# Substitutions in a minibinder against beta-lactamase

The target is a beta-lactamase from Haemophilus, possibly a single domain of it.

Target sequence: MKLTKTLLTSALLGASILSFHSTVAARDLQVELGMAAYQAGDYAEAAKSLKDSAIMGDPEAQFMLGRMFYEGQFFKQDYVEAVKWYRKSAEQGNNWGLIFLAGMYEKGEGVEKDFAEAIKLYSKAAKQGDKIAQFYLGGMYHNIGNKVKAKELFKKSCKQGSEEACEALKSYNKK

Starting minibinder, 65 residues: SEMRPVAKEYISVLRQIRDAIENGSGVTPEQFADLLYQAATLKEKLRALMRIPVGRSFFRRLFLQ

Predicted starting complex, target first:
């Protein structure tokens, strides 16, 4: 009984993990290693691991490469190149690609400042459920005087656990 | 901050998964399943840590202006 239950538990766990394994290709593992190297501060290894995947069209690799150009990590800082890679990622619907590209338009870094384009890009990410995009979009609407939309977005973002959005919502409720 | 230790642990787990796939290194199905579970957990930790990628001053600029 104990041995049989242990074997059954192991088989069920193994079947679930084999399903996960079958969806993780060797290319996906290289992207994951490159992203992990970036987060460990090994930017030379990150660039090596991510560059080919970004060229081949992986939207997470494209986002990370863009971020490396934006921060000047391993590469010389280059906002125009960062925008180029963020756009490729954003065109595939990657949330971070959308959010970071929106930030470039909001600040006019590597592109001419364009608040309407920033709102459009934040809106795409917010509709995909991203609480950071919902908070940023709420801030954009707040700044242009649309307090109804701002409050609505801060509420959505706060419910998803954004402390910043919850603070913004409190500020509205104190009026 | 906390991201570097988590990222290094993730790299270690990913390399063990790669070695198990490529070399068949005597890893039991249960051990392989545990590695995949660890990888998924560490990936979620790293995604959570990346939610404020431009830092607090970017948020303060958007909210407090």
């Amino acid at each position: 009984m104990k041995l049989t239950k242990t074997l059954l538990t192991s088989a069920l766990l193994g079947a679930s993990i084999l399903s996960f394994h079958s969806t993780v290709a060797a290319r996906d593992l290289q992207v994951e290693l490159g992203m992990a190297a970036y987060q460990a501060g090994d930017y030379a290894e990150a660039a090596k691991s991510l560059k080919d995947s970004a060229i081949m069209g992986d939207p997470e690799a494209q986002f990370m490469l863009g971020r490396m150009f934006y921060e000047g990590q391993f590469f010389k800082q280059d906002y125009v190149e960062a925008v180029k890679w963020y756009r490729k990622s954003a065109e595939q619907g990657n949330n971070w690609g959308l959010i970071f590209l929106a930030g470039m338009y909001e600040k006019g870094e590597g592109v001419e400042k364009d608040f309407a384009e920033a709102i459009k890009l934040y809106s795409k990410a917010a509709k995909q459920g991203d609480k950071i995009a919902q908070f940023y979009l709420g801030g954009m609407y707040h700044n242009i005087g649309n307090k109804v939309k701002a409050k609505e977005l801060f509420k959505k973002s706060c419910k998803q656990g954004s402390e910043e959005a919850c603070e913004a919502l409190k500020s509205y409720n104190k009026k | 901050s906390e991201m570097r230790p988590v990222a290094k642990e993730y790299i270690s787990v990913l390399r063990q998964i790669r070695d198990a796939i490529e070399n068949g290194s005597g890893v039991t199905p249960e051990q392989f399943a545990d590695l995949l579970y660890q990888a998924a957990t560490l990936k979620e930790k790293l995604r959570a840590l990346m939610r404020i990628p431009v830092g607090r001053s970017f948020f303060r600029r958007l909210f407090l202006q």

All structures and effects on binding here are computed predictions, not measurements.

## E30F and Y37R

If E30F and Y37R are introduced together, the predicted verdict for binding is little change. Neither position, both in the binder's second helix, holds a steady contact with the target before or after. The binder shifts and picks up contacts with target Y136, A168 and S171, to no net benefit. The starting design remains the running best.

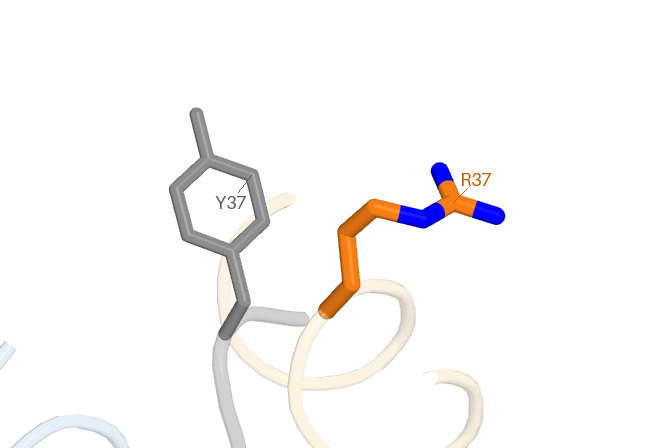
Y37R, with the old side chain in gray and the new one in orange; target residues, blue in these close-ups, are too distant to be drawn here. Each close-up shows one of several predicted models, with close polar atoms joined by dashes; the description keeps to bonds found in a majority of the models.

## P53E

Put simply, P53E is predicted to make this binder stick far more tightly. The proline, in the second helix, rests against target W96 and makes a backbone hydrogen bond to R67. The glutamate has no steady partner, but the binder repositions, bringing its M50 against target F63, R67 and W96. Proline fits poorly in helices, so removing it may let this stretch settle better. P53E is carried forward.

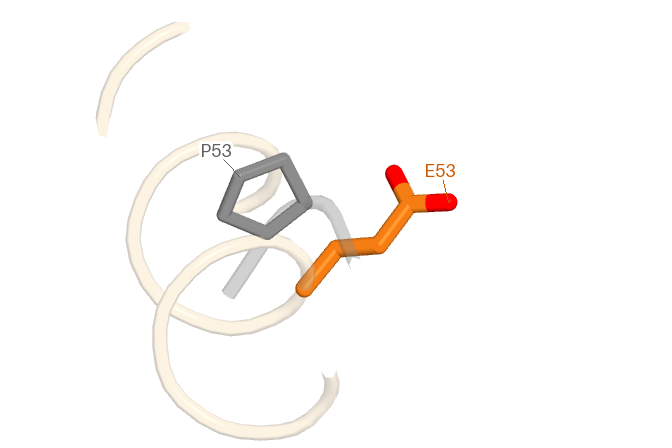
P53E, with the old binder laid onto the new pose and no target residue near enough to draw.

## K43R

With K43R in place, the binder is expected to bind about as well as before. The second-helix lysine already forms a salt bridge with target E32. Arginine reaches both E32 and E60, and binder R47 also pairs with E60, while a contact with target F135 is lost. The added charge pairs may gain little in competition with water. K43 stays.

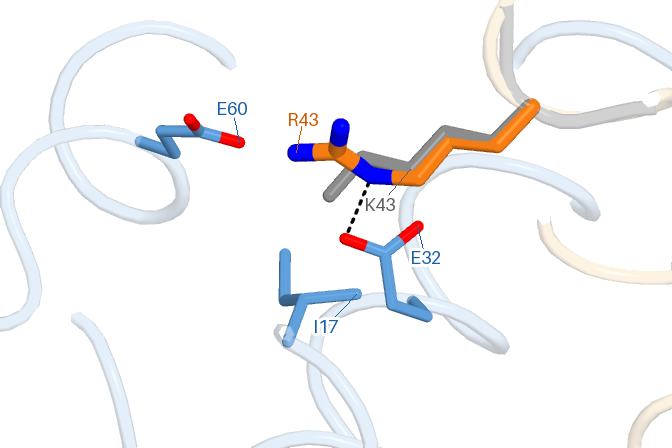
K43R with target I17, E32 and E60.

## I52N

The computed effect of I52N on binding is neutral. Isoleucine and asparagine alike only graze target E164 from the second helix, which probably explains why polarity matters so little here. Binder M50 loses touch with target R67 at no evident cost, and the running best is unchanged.

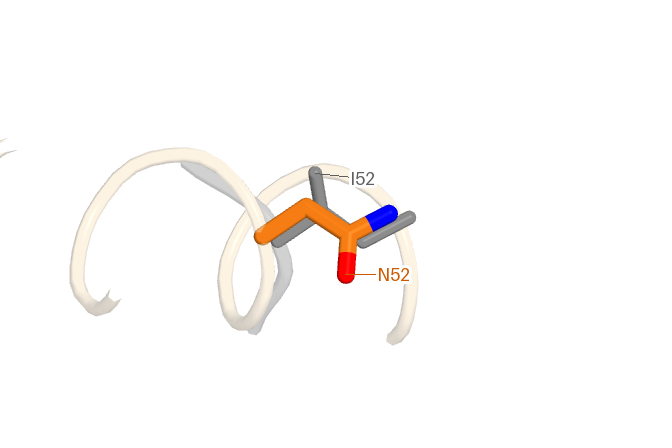
I52N, with no target residue close enough to show.

## M50K

Against this target, the M50K mutant is a far worse predicted binder than the running best. Methionine, in the second helix, nestles against target F63, R67 and W96. Lysine gives up that packing and puts a positive charge beside R67. Lost hydrophobic contact and charge repulsion likely both contribute, and M50 is retained.

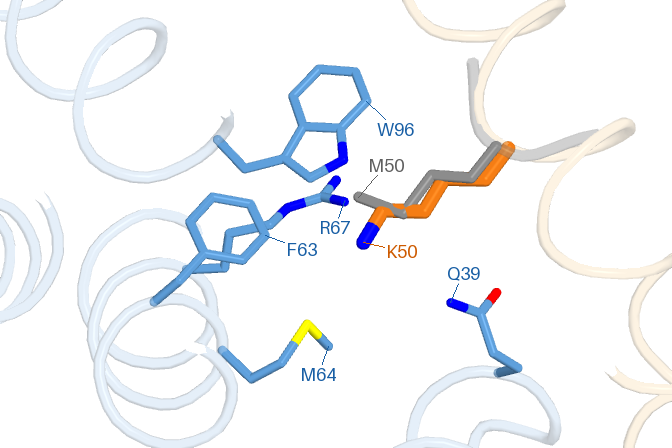
M50K with target Q39, F63, M64, R67 and W96.

## L46F

Carrying L46F, the modelled complex appears more stable than the running best. Leucine has no steady target contact in the current pose, whereas phenylalanine reaches from the second helix to target M35, A36 and Q39, plausibly filling a gap.

The binder also moves. Its R47 gains salt bridges with target E32 and E60, its K43 loses the bridge to E32, and its Y10 and M50 each give up some packing. L46F joins P53E in the running best.

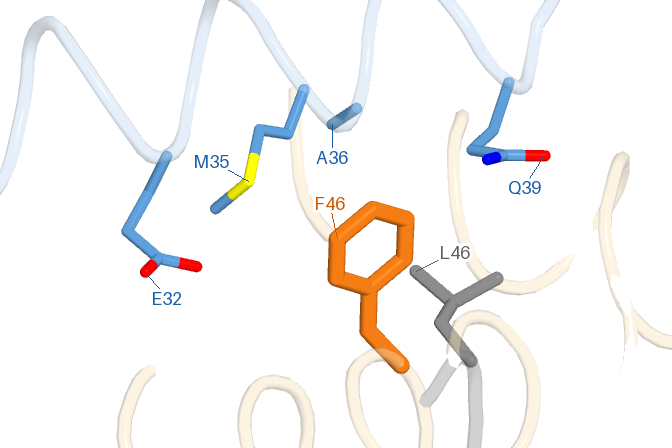
L46F with target E32, M35, A36 and Q39.

## R51P

If R51P is introduced, the prediction is essentially unchanged binding. Arginine only brushes target W96 from the second helix, while proline sits against its ring. Elsewhere, binder Y10 and I11 gain contacts with target A36 and A37, and binder R15 forms a salt bridge with target D42. Packing lost by binder R4, A7 and M50 may offset those gains. This mutant is not adopted.

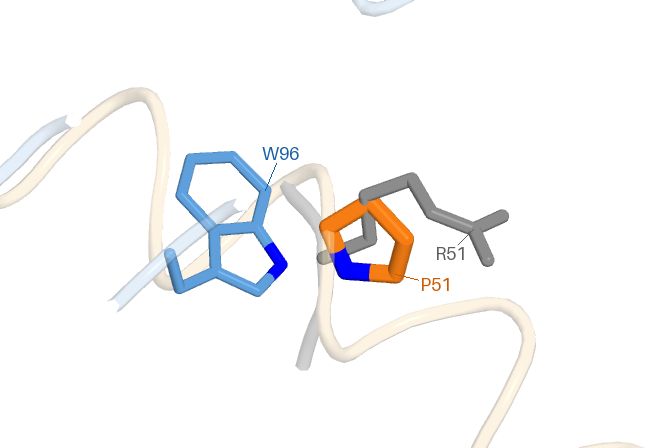
R51P with target W96.

## I17Y

In short, I17Y leaves the binder's predicted grip much as it was. Isoleucine, in the first helix, touches target L29. Tyrosine keeps that contact, leans on target F20 and hydrogen-bonds to H21, while binder L14 and L36 also meet F20. The contacts do not explain why this larger footprint brings no benefit. The running best stands.

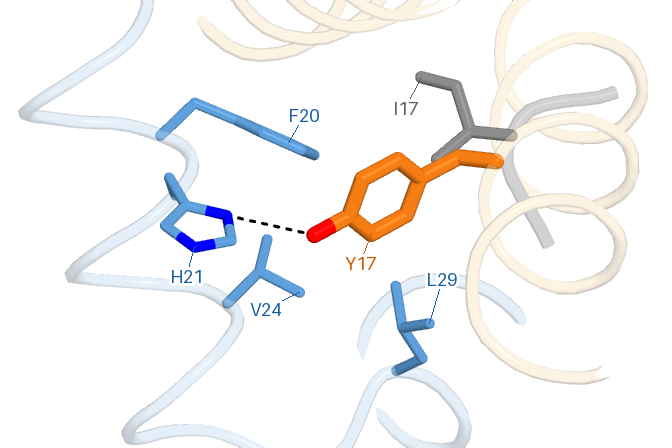
Binder I17Y with target F20, H21, V24 and L29.

## K8W

With K8W in place, the binder is predicted to hold the target about equally well. Lysine skims target A40 from the first helix, and tryptophan makes fuller contact, while binder A7 loses target A36. An alanine offers a large ring little surface, which may limit the gain. K8 stays.

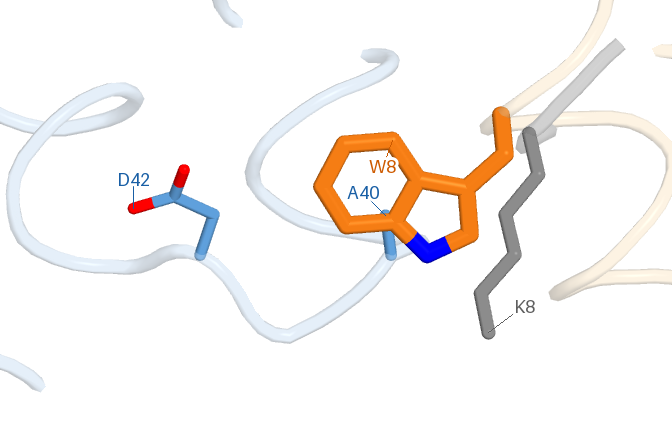
K8W with target A40 and D42.

## M50P and L62I

The computed effect of M50P with L62I is severely detrimental. In the running best, binder M50 lies against target M35, M64 and W96, and proline keeps none of this. Further along the second helix, position 62 trades target K107 and Y136 for G139 and N143. The binder shifts, and its E53 loses links to target Q39 and R67.

Proline could both remove packing and distort the helix, but this pair cannot assign blame to either substitution. Neither is kept.

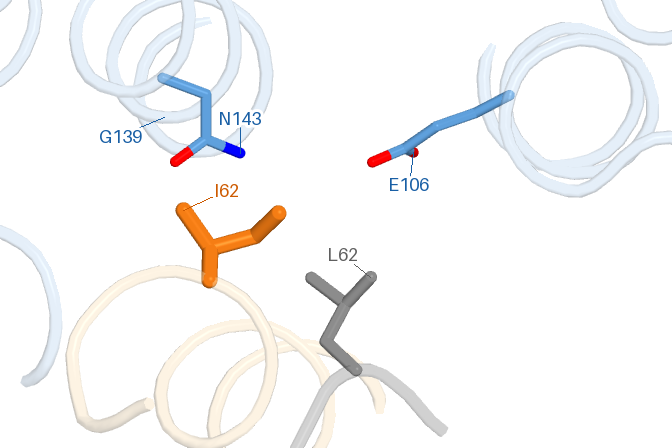
L62I with target E106, G139 and N143, the old binder laid onto the new pose.

## E53Y

The E53Y mutant is a worse predicted binder than the running best. Although E53 has no steady partner when first introduced, with L46F present it hydrogen-bonds to target Q39 and forms a salt bridge with R67. Tyrosine holds neither, suggesting that a negative charge suits this polar spot better than a neutral ring. E53 stays.

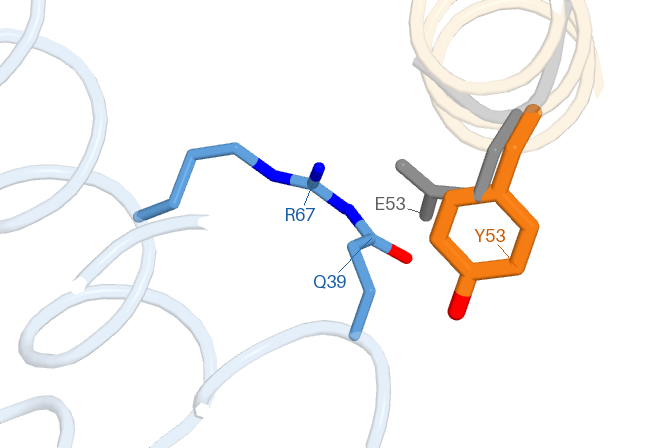
E53Y with target Q39 and R67.

## F58L

Carrying F58L, the modelled complex appears about as stable as the running best. Phenylalanine, in the second helix, lies among target I99, F100, G103, Y122 and Y136. Leucine keeps only F100 and Y136, so hydrophobic contact with those rings may be most of what this position needs. F58 is retained.

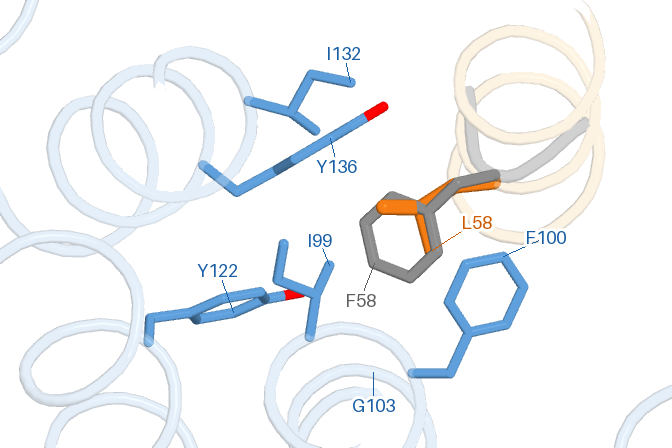
F58L with target I99, F100, G103, Y122, I132 and Y136.

## I11L and R51P

If I11L and R51P are introduced together, the predicted verdict is improvement. In the first helix, position 11 moves from target L33 and A36 to A36 and A37, while P51 again settles on target W96. Binder K8 and Y10 gain packing and R15 pairs with target D42, though binder R4, A7 and R61 lose contacts.

R51P alone is neutral on the same background, so I11L appears to make the difference, by itself or together with the proline. Leucine's different branching may seat the helix better, but the similar contacts of the two mutants leave the reason uncertain. Both substitutions are carried forward.

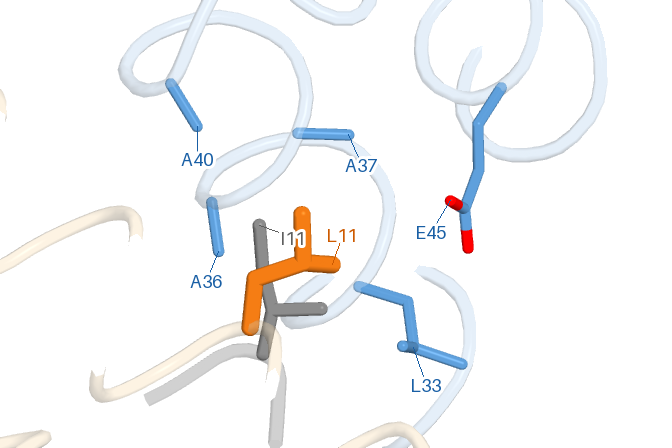
I11L with target L33, A36, A37, A40 and E45.

## R4L and V54G

Put simply, R4L with V54G is predicted to loosen the binder's hold. In the first helix, position 4 swaps a glancing contact with target Q39 for packing against A40. In the second, valine fits against target F63, W96 and F100, and glycine has no side chain to replace it. The binder moves, and its E53 loses target Q39.

Vacating that aromatic patch is a plausible cause, though neither substitution is tested alone. Both are set aside.

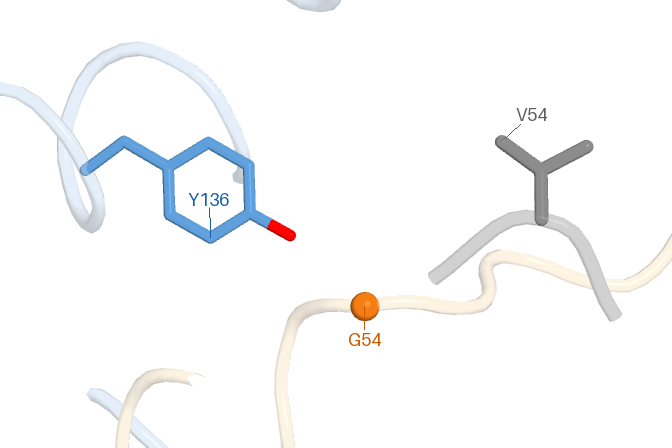
V54G with target Y136, the old binder laid onto the new pose.

## Y10L

With Y10L in place, the binder is expected to bind far more weakly. The first-helix tyrosine lies against target E32 and A36 and hydrogen-bonds to E32. Leucine keeps only A36. As the pose changes, binder R47 loses its salt bridges to target E32 and E60, and binder F46 leaves A36, although binder K43 regains its bridge to E32. The tyrosine seems to help position a wider network, and it stays.

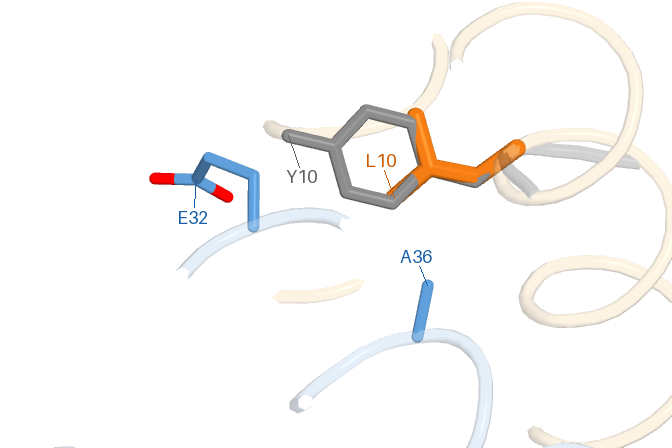
Y10L with target E32 and A36.

## M50F and Q65H

The computed effect of M50F with Q65H is neutral. Methionine here contacts target M35, Q39 and W96, while phenylalanine contacts M35 and M64, preserving some hydrophobic packing. In the binder's terminal loop, Q65 hydrogen-bonds to target Y70, whereas histidine only grazes K107. Binder R61 switches its salt bridge from target E71 to E109. Both substitutions may be tolerated, or their effects may cancel. Neither is kept.

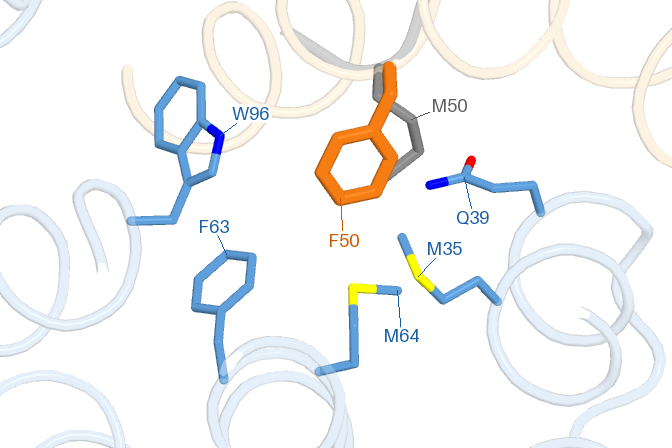
M50F with target M35, Q39, F63, M64 and W96.

## What this target wants from a binder

The best design overall carries I11L, L46F, R51P and P53E, and is predicted to bind far better than the start, with a confidently modelled interface.

Final sequence: SEMRPVAKEYLSVLRQIRDAIENGSGVTPEQFADLLYQAATLKEKFRALMPIEVGRSFFRRLFLQ

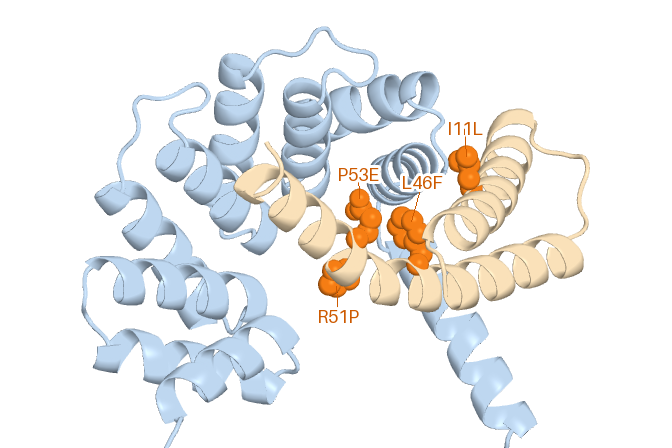
The whole final complex, with the target in pale blue, the binder in pale orange and side chains that differ from the start as orange spheres.

On the binder's first helix, the predictions favor tyrosine at position 10, where it can both pack against and hydrogen-bond to target E32. Beside it, leucine at 11, tested only alongside P51, covers target A36 and A37.

On the second helix, they favor a large hydrophobic residue at 46 against target M35, A36 and Q39, methionine or possibly phenylalanine at 50, and probably a hydrophobic side chain at 54 against target F63, W96 and F100. Position 58 accepts either phenylalanine or leucine. At 53, glutamate is preferred to proline or tyrosine, and in the final pose it complements target R67.

The predictions argue against a positive charge at 50 or leucine at 10. Proline at 50 and glycine at 54 are also suspect, though each appears only in a double mutant. Larger rings at 8 and 17 and extra charge pairing at 43 add contacts without improving predicted binding.